Researcher: The target is an SCO family protein from Acidocella sp. Its sequence, possibly a single domain, is: MRRSFALLAALLLAAAHTARAQSAISVPDPSFGGNFTLLTSANMPVTLQNFHGTNLVLTFGASPPALARLAQALSLADPSGEKIRAALITTAPVTPPPRVTLLSGPAPAVRQAAAEYNATNPVLATKLFYFLGPTGKFIALIPTSLTPGQMAGQLKRLSR

The starting minibinder, 63 residues long, is: DEEEEEDVLLAILLLALGFIKKHGTPEEKREFKRLLEEAMKTVKSPDFLESLEAIYEVFFENE

Predicted complex (target, then binder):
């Protein structure tokens, strides 16, 4: 068992290096995803159910430049805005770009949401977008460092 | 781009640890912990090391 576990880890790291052209990464049934109850800027409660029927991109701490790249990618991949929605989950007093919904709330609720996505550490929260299917199921991670064009390509592929 | 490659590797490692957290035996979890500790000693990139330390915190220090 030890050799096969170490081999699996080495294979995953090597496969990531050789398969980087895809840029969005998924595995079957990982410990990612979960519901939340948070507040819009209008103090209205929302849950993951409110996004049912569209794909959803979550971020727990992407920088303003990364959010701008995401907004550009969404305009390229989903110009009508009907297929893919996006939300920033944070207690920080920020104004995201138009395609990104701000979700906030009490600090424990924001932390609980981040914990469901293994995003409680700020370093990880800045580096990854979390891509969910139309039923709210976690599908993939997307690096925030992608260019808008690369990111749009992944959004199109994942939202098929 | 080396940063993009590191971020892809980071995503894969994070997902693998999410899989191990949910499906791994105690022995498998200990072995992944040990492998991550060894990687943290070997990696030269300061940014990637910071990311590996963040993963370690999420999966092995706060449970």
């Amino acid at each position: 068992m030890r050799r096969s576990f170490a081999l699996l880890a080495a294979l995953l790291l090597a496969a990531a290096h050789t398969a980087r052209a895809q840029s969005a990464i998924s595995v079957p049934d990982p410990s990612f995803g979960g519901n939340f109850t948070l507040l819009t800027s209008a103090n209205m409660p929302v849950t993951l159910q409110n996004f049912h029927g569209t794909n959803l991109v979550l971020t727990f701490g992407a920088s303003p430049p990364a959010l701008a790249r995401l907004a550009q990618a969404l305009s390229l991949a989903d110009p009508s805005g009907e297929k893919i929605r996006a939300a920033l989950i944070t207690t920080a007093p920020v104004t995201p770009p138009p395609r990104v919904t701000l979700l906030s709330g009490p600090a424990p609720a924001v932390r609980q949401a981040a914990a469901e996505y293994n995003a409680t550490n700020p370093v990880l929260a800045t580096k990854l977008f979390y891509f969910l299917g139309p039923t709210g199921k976690f599908i993939a991670l997307i690096p925030t460092s992608l260019t808008p064009g690369q990111m749009a390509g992944q959004l199109k592929r994942l939202s098929r | 781009d080396e940063e993009e490659e590191e971020d892809v590797l980071l995503a894969i490692l994070l997902l693998a640890l999410g899989f191990i957290k949910k499906h791994g035996t105690p022995e498998e979890k200990r072995e992944f912990k040990r492998l991550l500790e060894e990687a943290m000693k070997t990696v030269k990139s300061p940014d990637f090391l910071e990311s590996l330390e963040a993963i370690y915190e999420v999966f092995f220090e706060n449970e």

Where does it sit?

Modeller: Its first helix lies across the target's I25 to F32 loop and strand residue L141, while its third meets N118 to K127. All structures and binding effects here are computed estimates, untested by experiment. Replacements are always in the binder, and the template is the best design so far.

Researcher: In helix 1, D7 forms a salt bridge with target K127, hydrogen-bonds to S145 and touches P143; K21 touches target S31. Would D7S with K21S hurt the predicted grip?

Modeller: Yes, severely, and no reliable pose emerges. Serine cannot form the salt bridge, a possible cause, though both replacements could contribute.

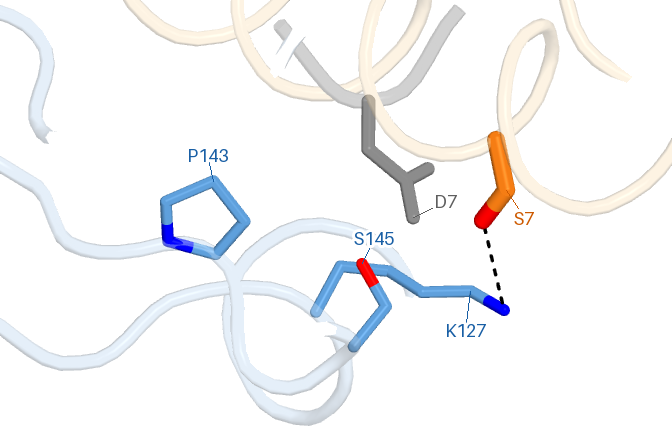
D7S by target K127, P143 and S145, with the old side chain gray, the new orange and the target blue. Each close-up shows one of several predicted models, with close polar atoms joined by dashes; some don't hold up in repeat predictions, and the text doesn't count them.

Researcher: G18 in helix 1 makes a backbone hydrogen bond with target S31, and F59 in helix 3 touches target N118. Which way do G18N and F59Y push predicted binding?

Modeller: Downward, and the pose is uncertain. A side chain at 18 may obstruct the close approach of the backbones.

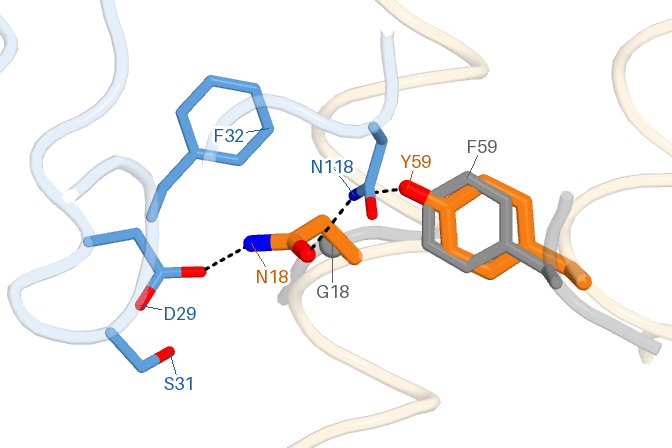
G18N and F59Y near target S31, F32 and N118.

Researcher: Is G18L a predicted improvement when paired with F32V, at a helix 2 position without steady contact?

Modeller: No, a regression. The new leucine meets target F32 and the valine target L8, but the binder shifts and loses contacts with target D29. Again, bulk at 18 may be responsible.

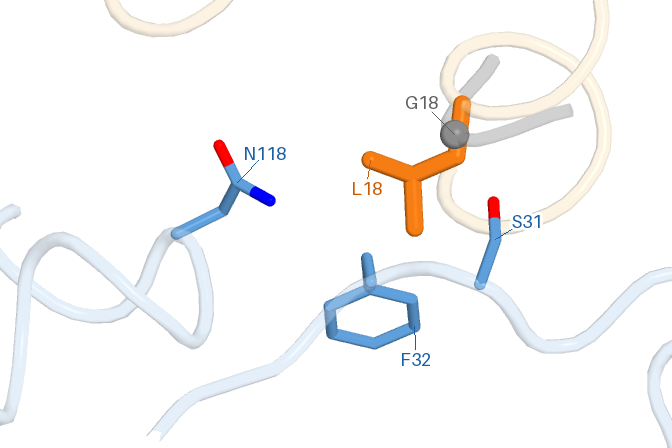
G18L beside target S31, F32 and N118.

Researcher: L13 in helix 1 has no steady contact, and E50 in helix 3 touches target V123. Are L13I and E50K predicted to beat the template?

Modeller: Yes, and this design becomes the template. I13 still lacks a steady partner, K50 only grazes V123, and binder E4 gains a hydrogen bond to target Q150. The replaced residues' contacts don't explain the gain.

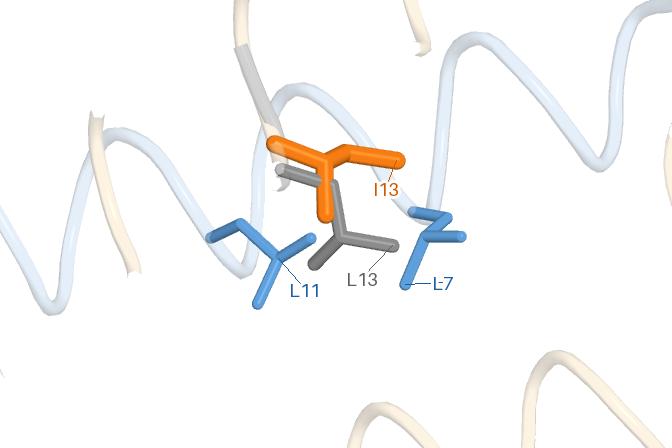
L13I near target L7 and L11.

Researcher: In helix 3, D47 pairs with target K127 and I55 rests against target L124. Do D47W and I55M raise, lower or preserve predicted binding?

Modeller: They lower it sharply, leaving no dependable pose. Tryptophan removes a charge partner for K127, which may matter.

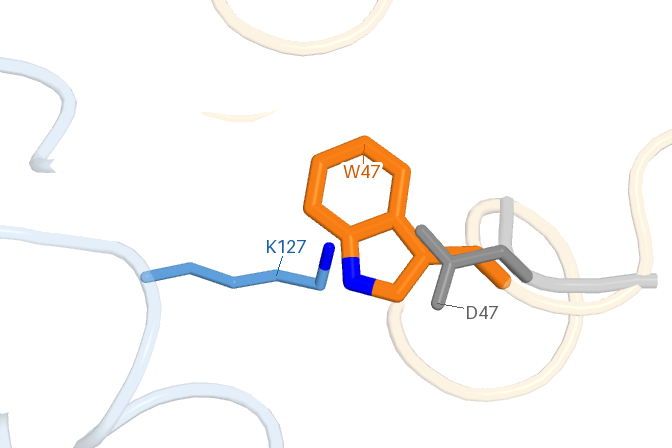
D47W, laid onto the earlier pose, beside target K127.

Researcher: L9 in helix 1 brushes target F5 and L8; E57 in helix 3 hydrogen-bonds to target N121. Would L9M with E57Y weaken modelled binding?

Modeller: Yes, greatly. M9 finds no steady partner and Y57 hardly reaches N121, so the lost hydrogen bond is one suspect.

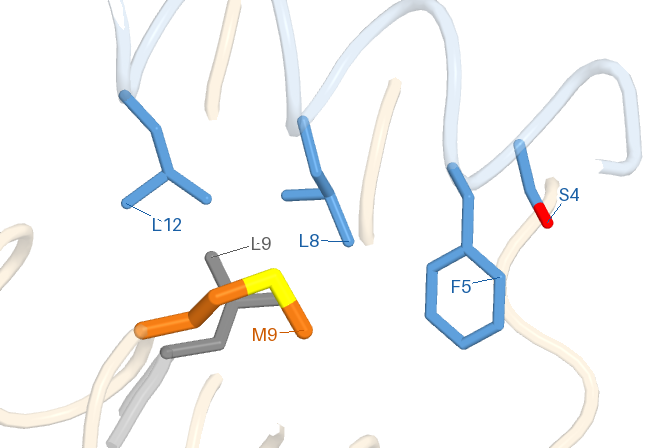
L9M near target F5, L8 and L12.

Researcher: In helix 1, E2 touches target M1, and I20 grazes target A15 and T18. Where do E2Q and I20Q take the prediction?

Modeller: Essentially nowhere, so the template stays. Q2 loses M1 while Q20 settles against T18, suggesting these contacts matter little or offset each other.

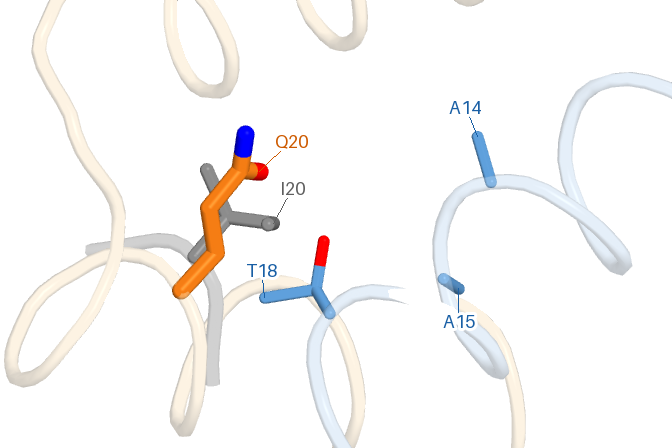
I20Q near target A14, A15 and T18.

Researcher: L35 in helix 2 contacts target L11. Does L35Y, with E57L at the N121 hydrogen bond, improve predicted binding?

Modeller: No, it worsens it. The pose shifts, Y35 just brushes target F5, and L57 just brushes N121. Both replacements of E57 give up its hydrogen bond, hinting that it is useful.

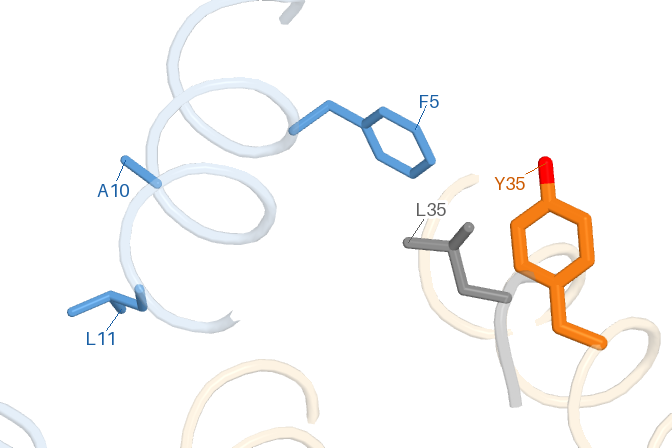
L35Y near target F5, A10 and L11.

Researcher: In helix 1, V8 grazes target P143, and L15 sits among target I25, F32, F138 and L141. Should V8Y with L15Q outperform the template?

Modeller: Yes, the prediction improves, and both carry forward. In a shifted pose, Y8 spreads over target A21 to A24, P143 and L146. Q15 hydrogen-bonds to the target's I25 backbone and contacts V27, F138, A140 and L141. The ring probably covers surface valine couldn't reach, while the amide satisfies a backbone polar group, but their contributions can't be separated.

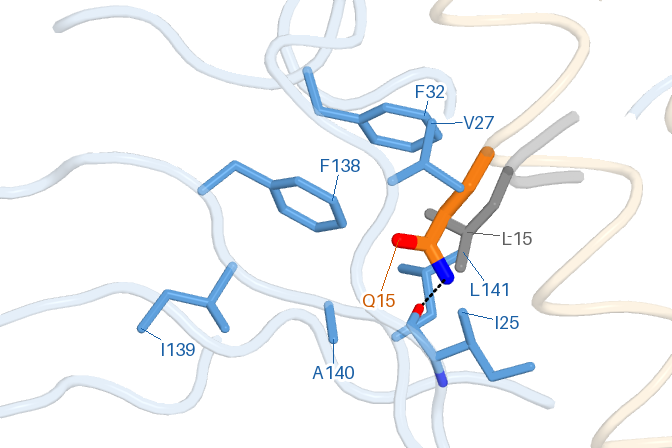
L15Q among target I25, V27, F138, A140 and L141.

Researcher: A16 in helix 1 touches target L8, and D47 still pairs with target K127. Do A16I and D47R raise, lower or preserve computed binding?

Modeller: They lower it greatly, with no trustworthy pose. Arginine may repel K127, and isoleucine may crowd a tight spot.

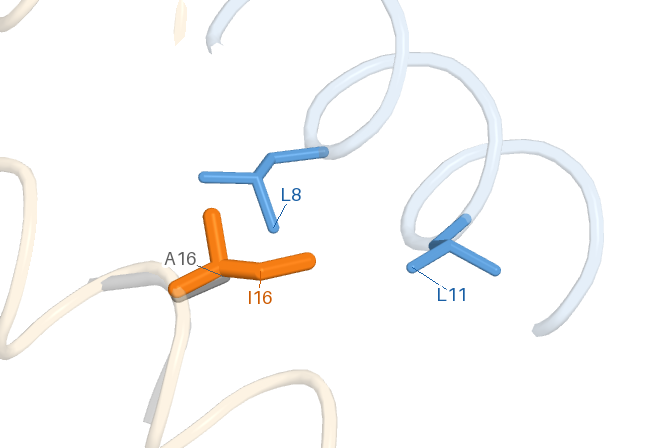
A16I, laid onto the earlier pose, near target L8 and L11.

Researcher: Would A16Y hurt the predicted grip, together with F59L at the contact with target N118?

Modeller: Yes, badly. Y16 meets target A15, L59 loses steady contact, and the shifted binder pulls Y8 off target A21 to S23. Position 16 may have little room.

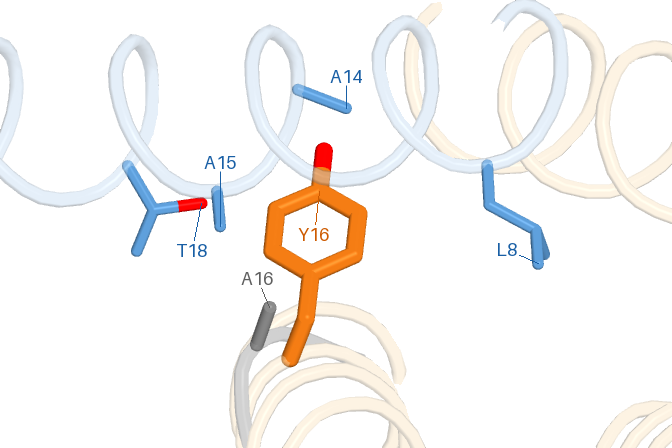
A16Y near target L8, A15 and T18.

Researcher: Binder F32 now rests on target F5, L8 and A9, and V58 in helix 3 touches target N118. Which way do F32Y and V58T move predicted binding?

Modeller: Down. T58 keeps N118, but Y32 moves to target L13 and A16, and Y8 loses part of its patch. The added hydroxyl may suit that nonpolar surface poorly.

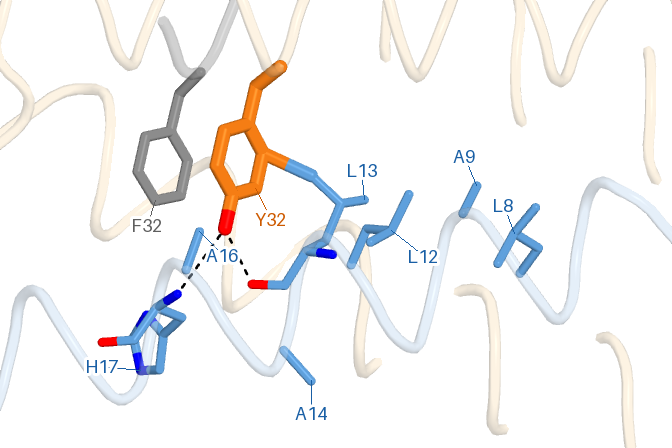
F32Y near target L8, A9, L13 and A16.

Researcher: In helix 1, A11 touches target L141, and L14 touches target F32, L124 and L141. Are A11R and L14F a modelled improvement?

Modeller: No, a large regression. Both reach more target residues, including L128, but the pose shifts and binder E4 loses target L146 and Q150. The added bulk probably displaces the helix.

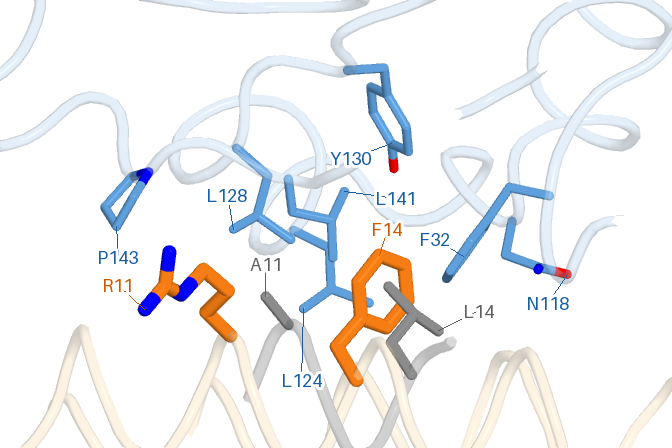
A11R and L14F among target F32, L124, L128 and L141.

Researcher: F19 in helix 1 contacts target L8, V27 and P30, next to G18's backbone bond with S31. Is G18S with F19M expected to beat the template?

Modeller: No, it falls far behind. S18 hydrogen-bonds to target S31 and N118, yet M19 moves to target A19 and S31, and Y8 loses contacts. The new bonds apparently cannot offset the rearrangement.

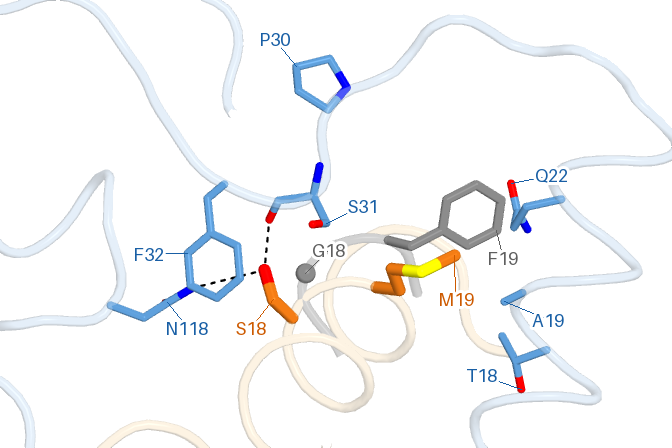
G18S and F19M near target A19, S31 and N118.

Researcher: K22 in helix 1 touches target S31 and forms a salt bridge with D29; F48 in helix 3 touches target A15. Do K22M and F48L raise, lower or preserve predicted binding?

Modeller: They lower it steeply. M22 keeps only S31, L48 moves to target L8, and the pose shifts. Losing the charge pair plausibly contributes.

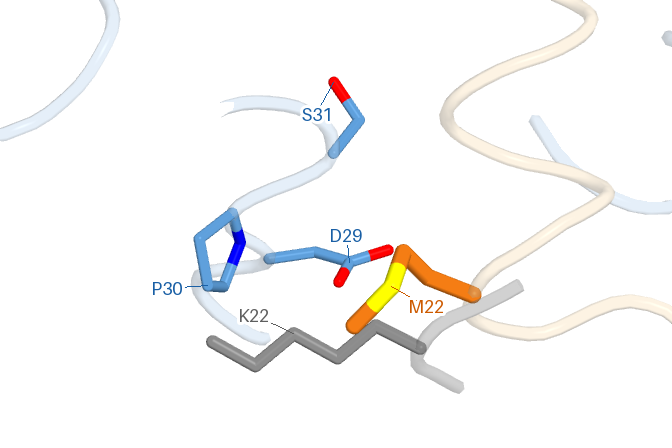
K22M beside target D29, P30 and S31.

Researcher: In helix 2, L36 grazes target L12, and F32 covers target F5, L8 and A9. Would F32H with L36Y weaken the modelled grip?

Modeller: Yes. H32 only skims F5, and Y36 has no steady contact. Histidine is probably too polar for this patch.

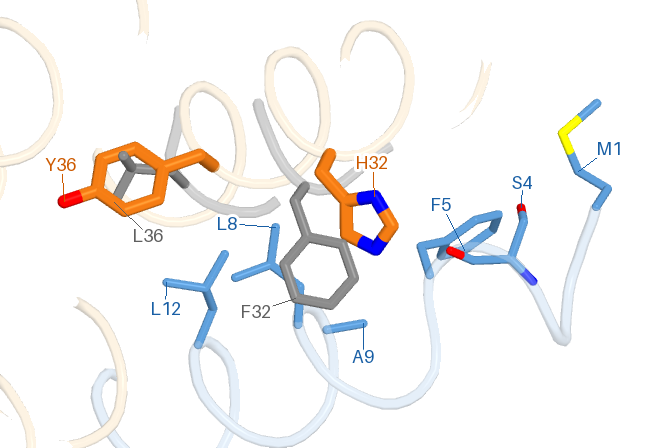
F32H and L36Y near target F5, L8 and L12.

Researcher: Q15 bonds to the target's I25 backbone and D47 pairs with target K127. Where do Q15Y and D47Y push the prediction?

Modeller: Far downward, without a credible pose. Tyrosine may be too large at 15, and every design lacking D47 fares this badly, though each carries another replacement.

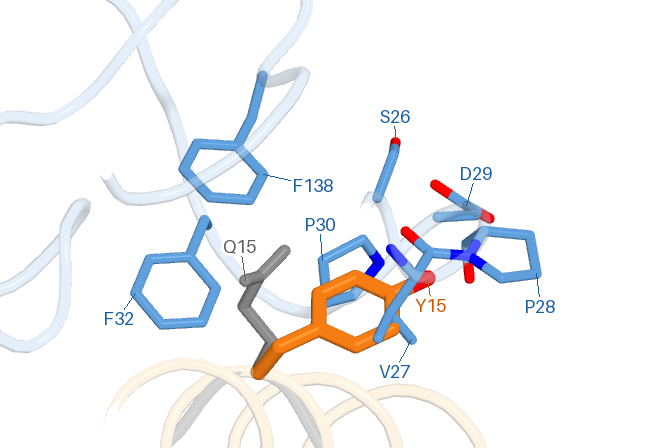
Q15Y, laid onto the earlier pose, near target V27, F32 and F138.

Researcher: Y8 covers target A21 to A24, P143 and L146; S51 in helix 3 brushes target V123, L124 and K127. Do Y8I and S51A improve predicted binding?

Modeller: No, they set it back. A51 contacts K127, but I8 merely grazes P143, and Q15 loses its backbone bond as the pose shifts. That fits a need for the ring's reach.

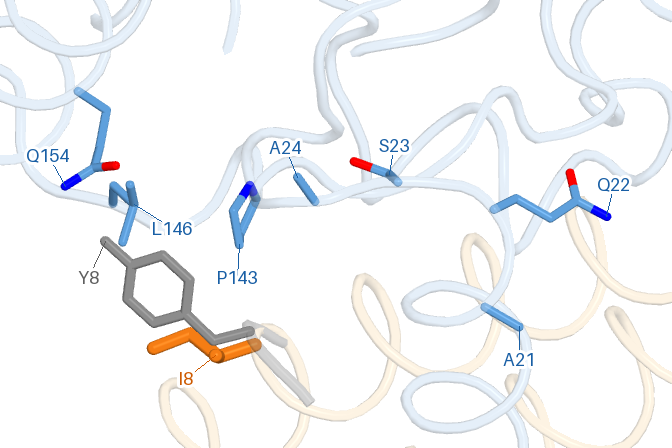
Y8I near target A21 to A24, P143 and L146.

Researcher: Which design is best overall?

Modeller: The one carrying V8Y, L13I, L15Q and E50K, predicted to bind far better than the start, with a confidently modelled interface: DEEEEEDYLLAIILQALGFIKKHGTPEEKREFKRLLEEAMKTVKSPDFLKSLEAIYEVFFENE

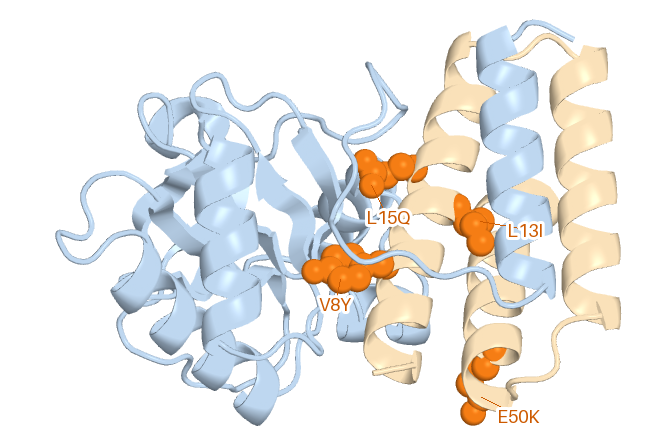
The final complex, with the target pale blue, the binder pale orange and changed side chains as orange spheres.

Researcher: What does this target want from a binder?

Modeller: The predictions favor a first helix with a broad aromatic at 8, glutamine at 15 for the target's I25 backbone, leucine at 14, and small residues at 11, 16 and 18. They favor acidic D7 and D47 around target K127, K22 opposite target D29, and E57 bonding to target N121. Binder F19 and F32 suit the nonpolar surface around target L8. Since replacements come in pairs, each preference is an inference, but the predictions argue against breaking the charge pairs, putting polar rings at 32, or adding bulk where the first helix already lies close.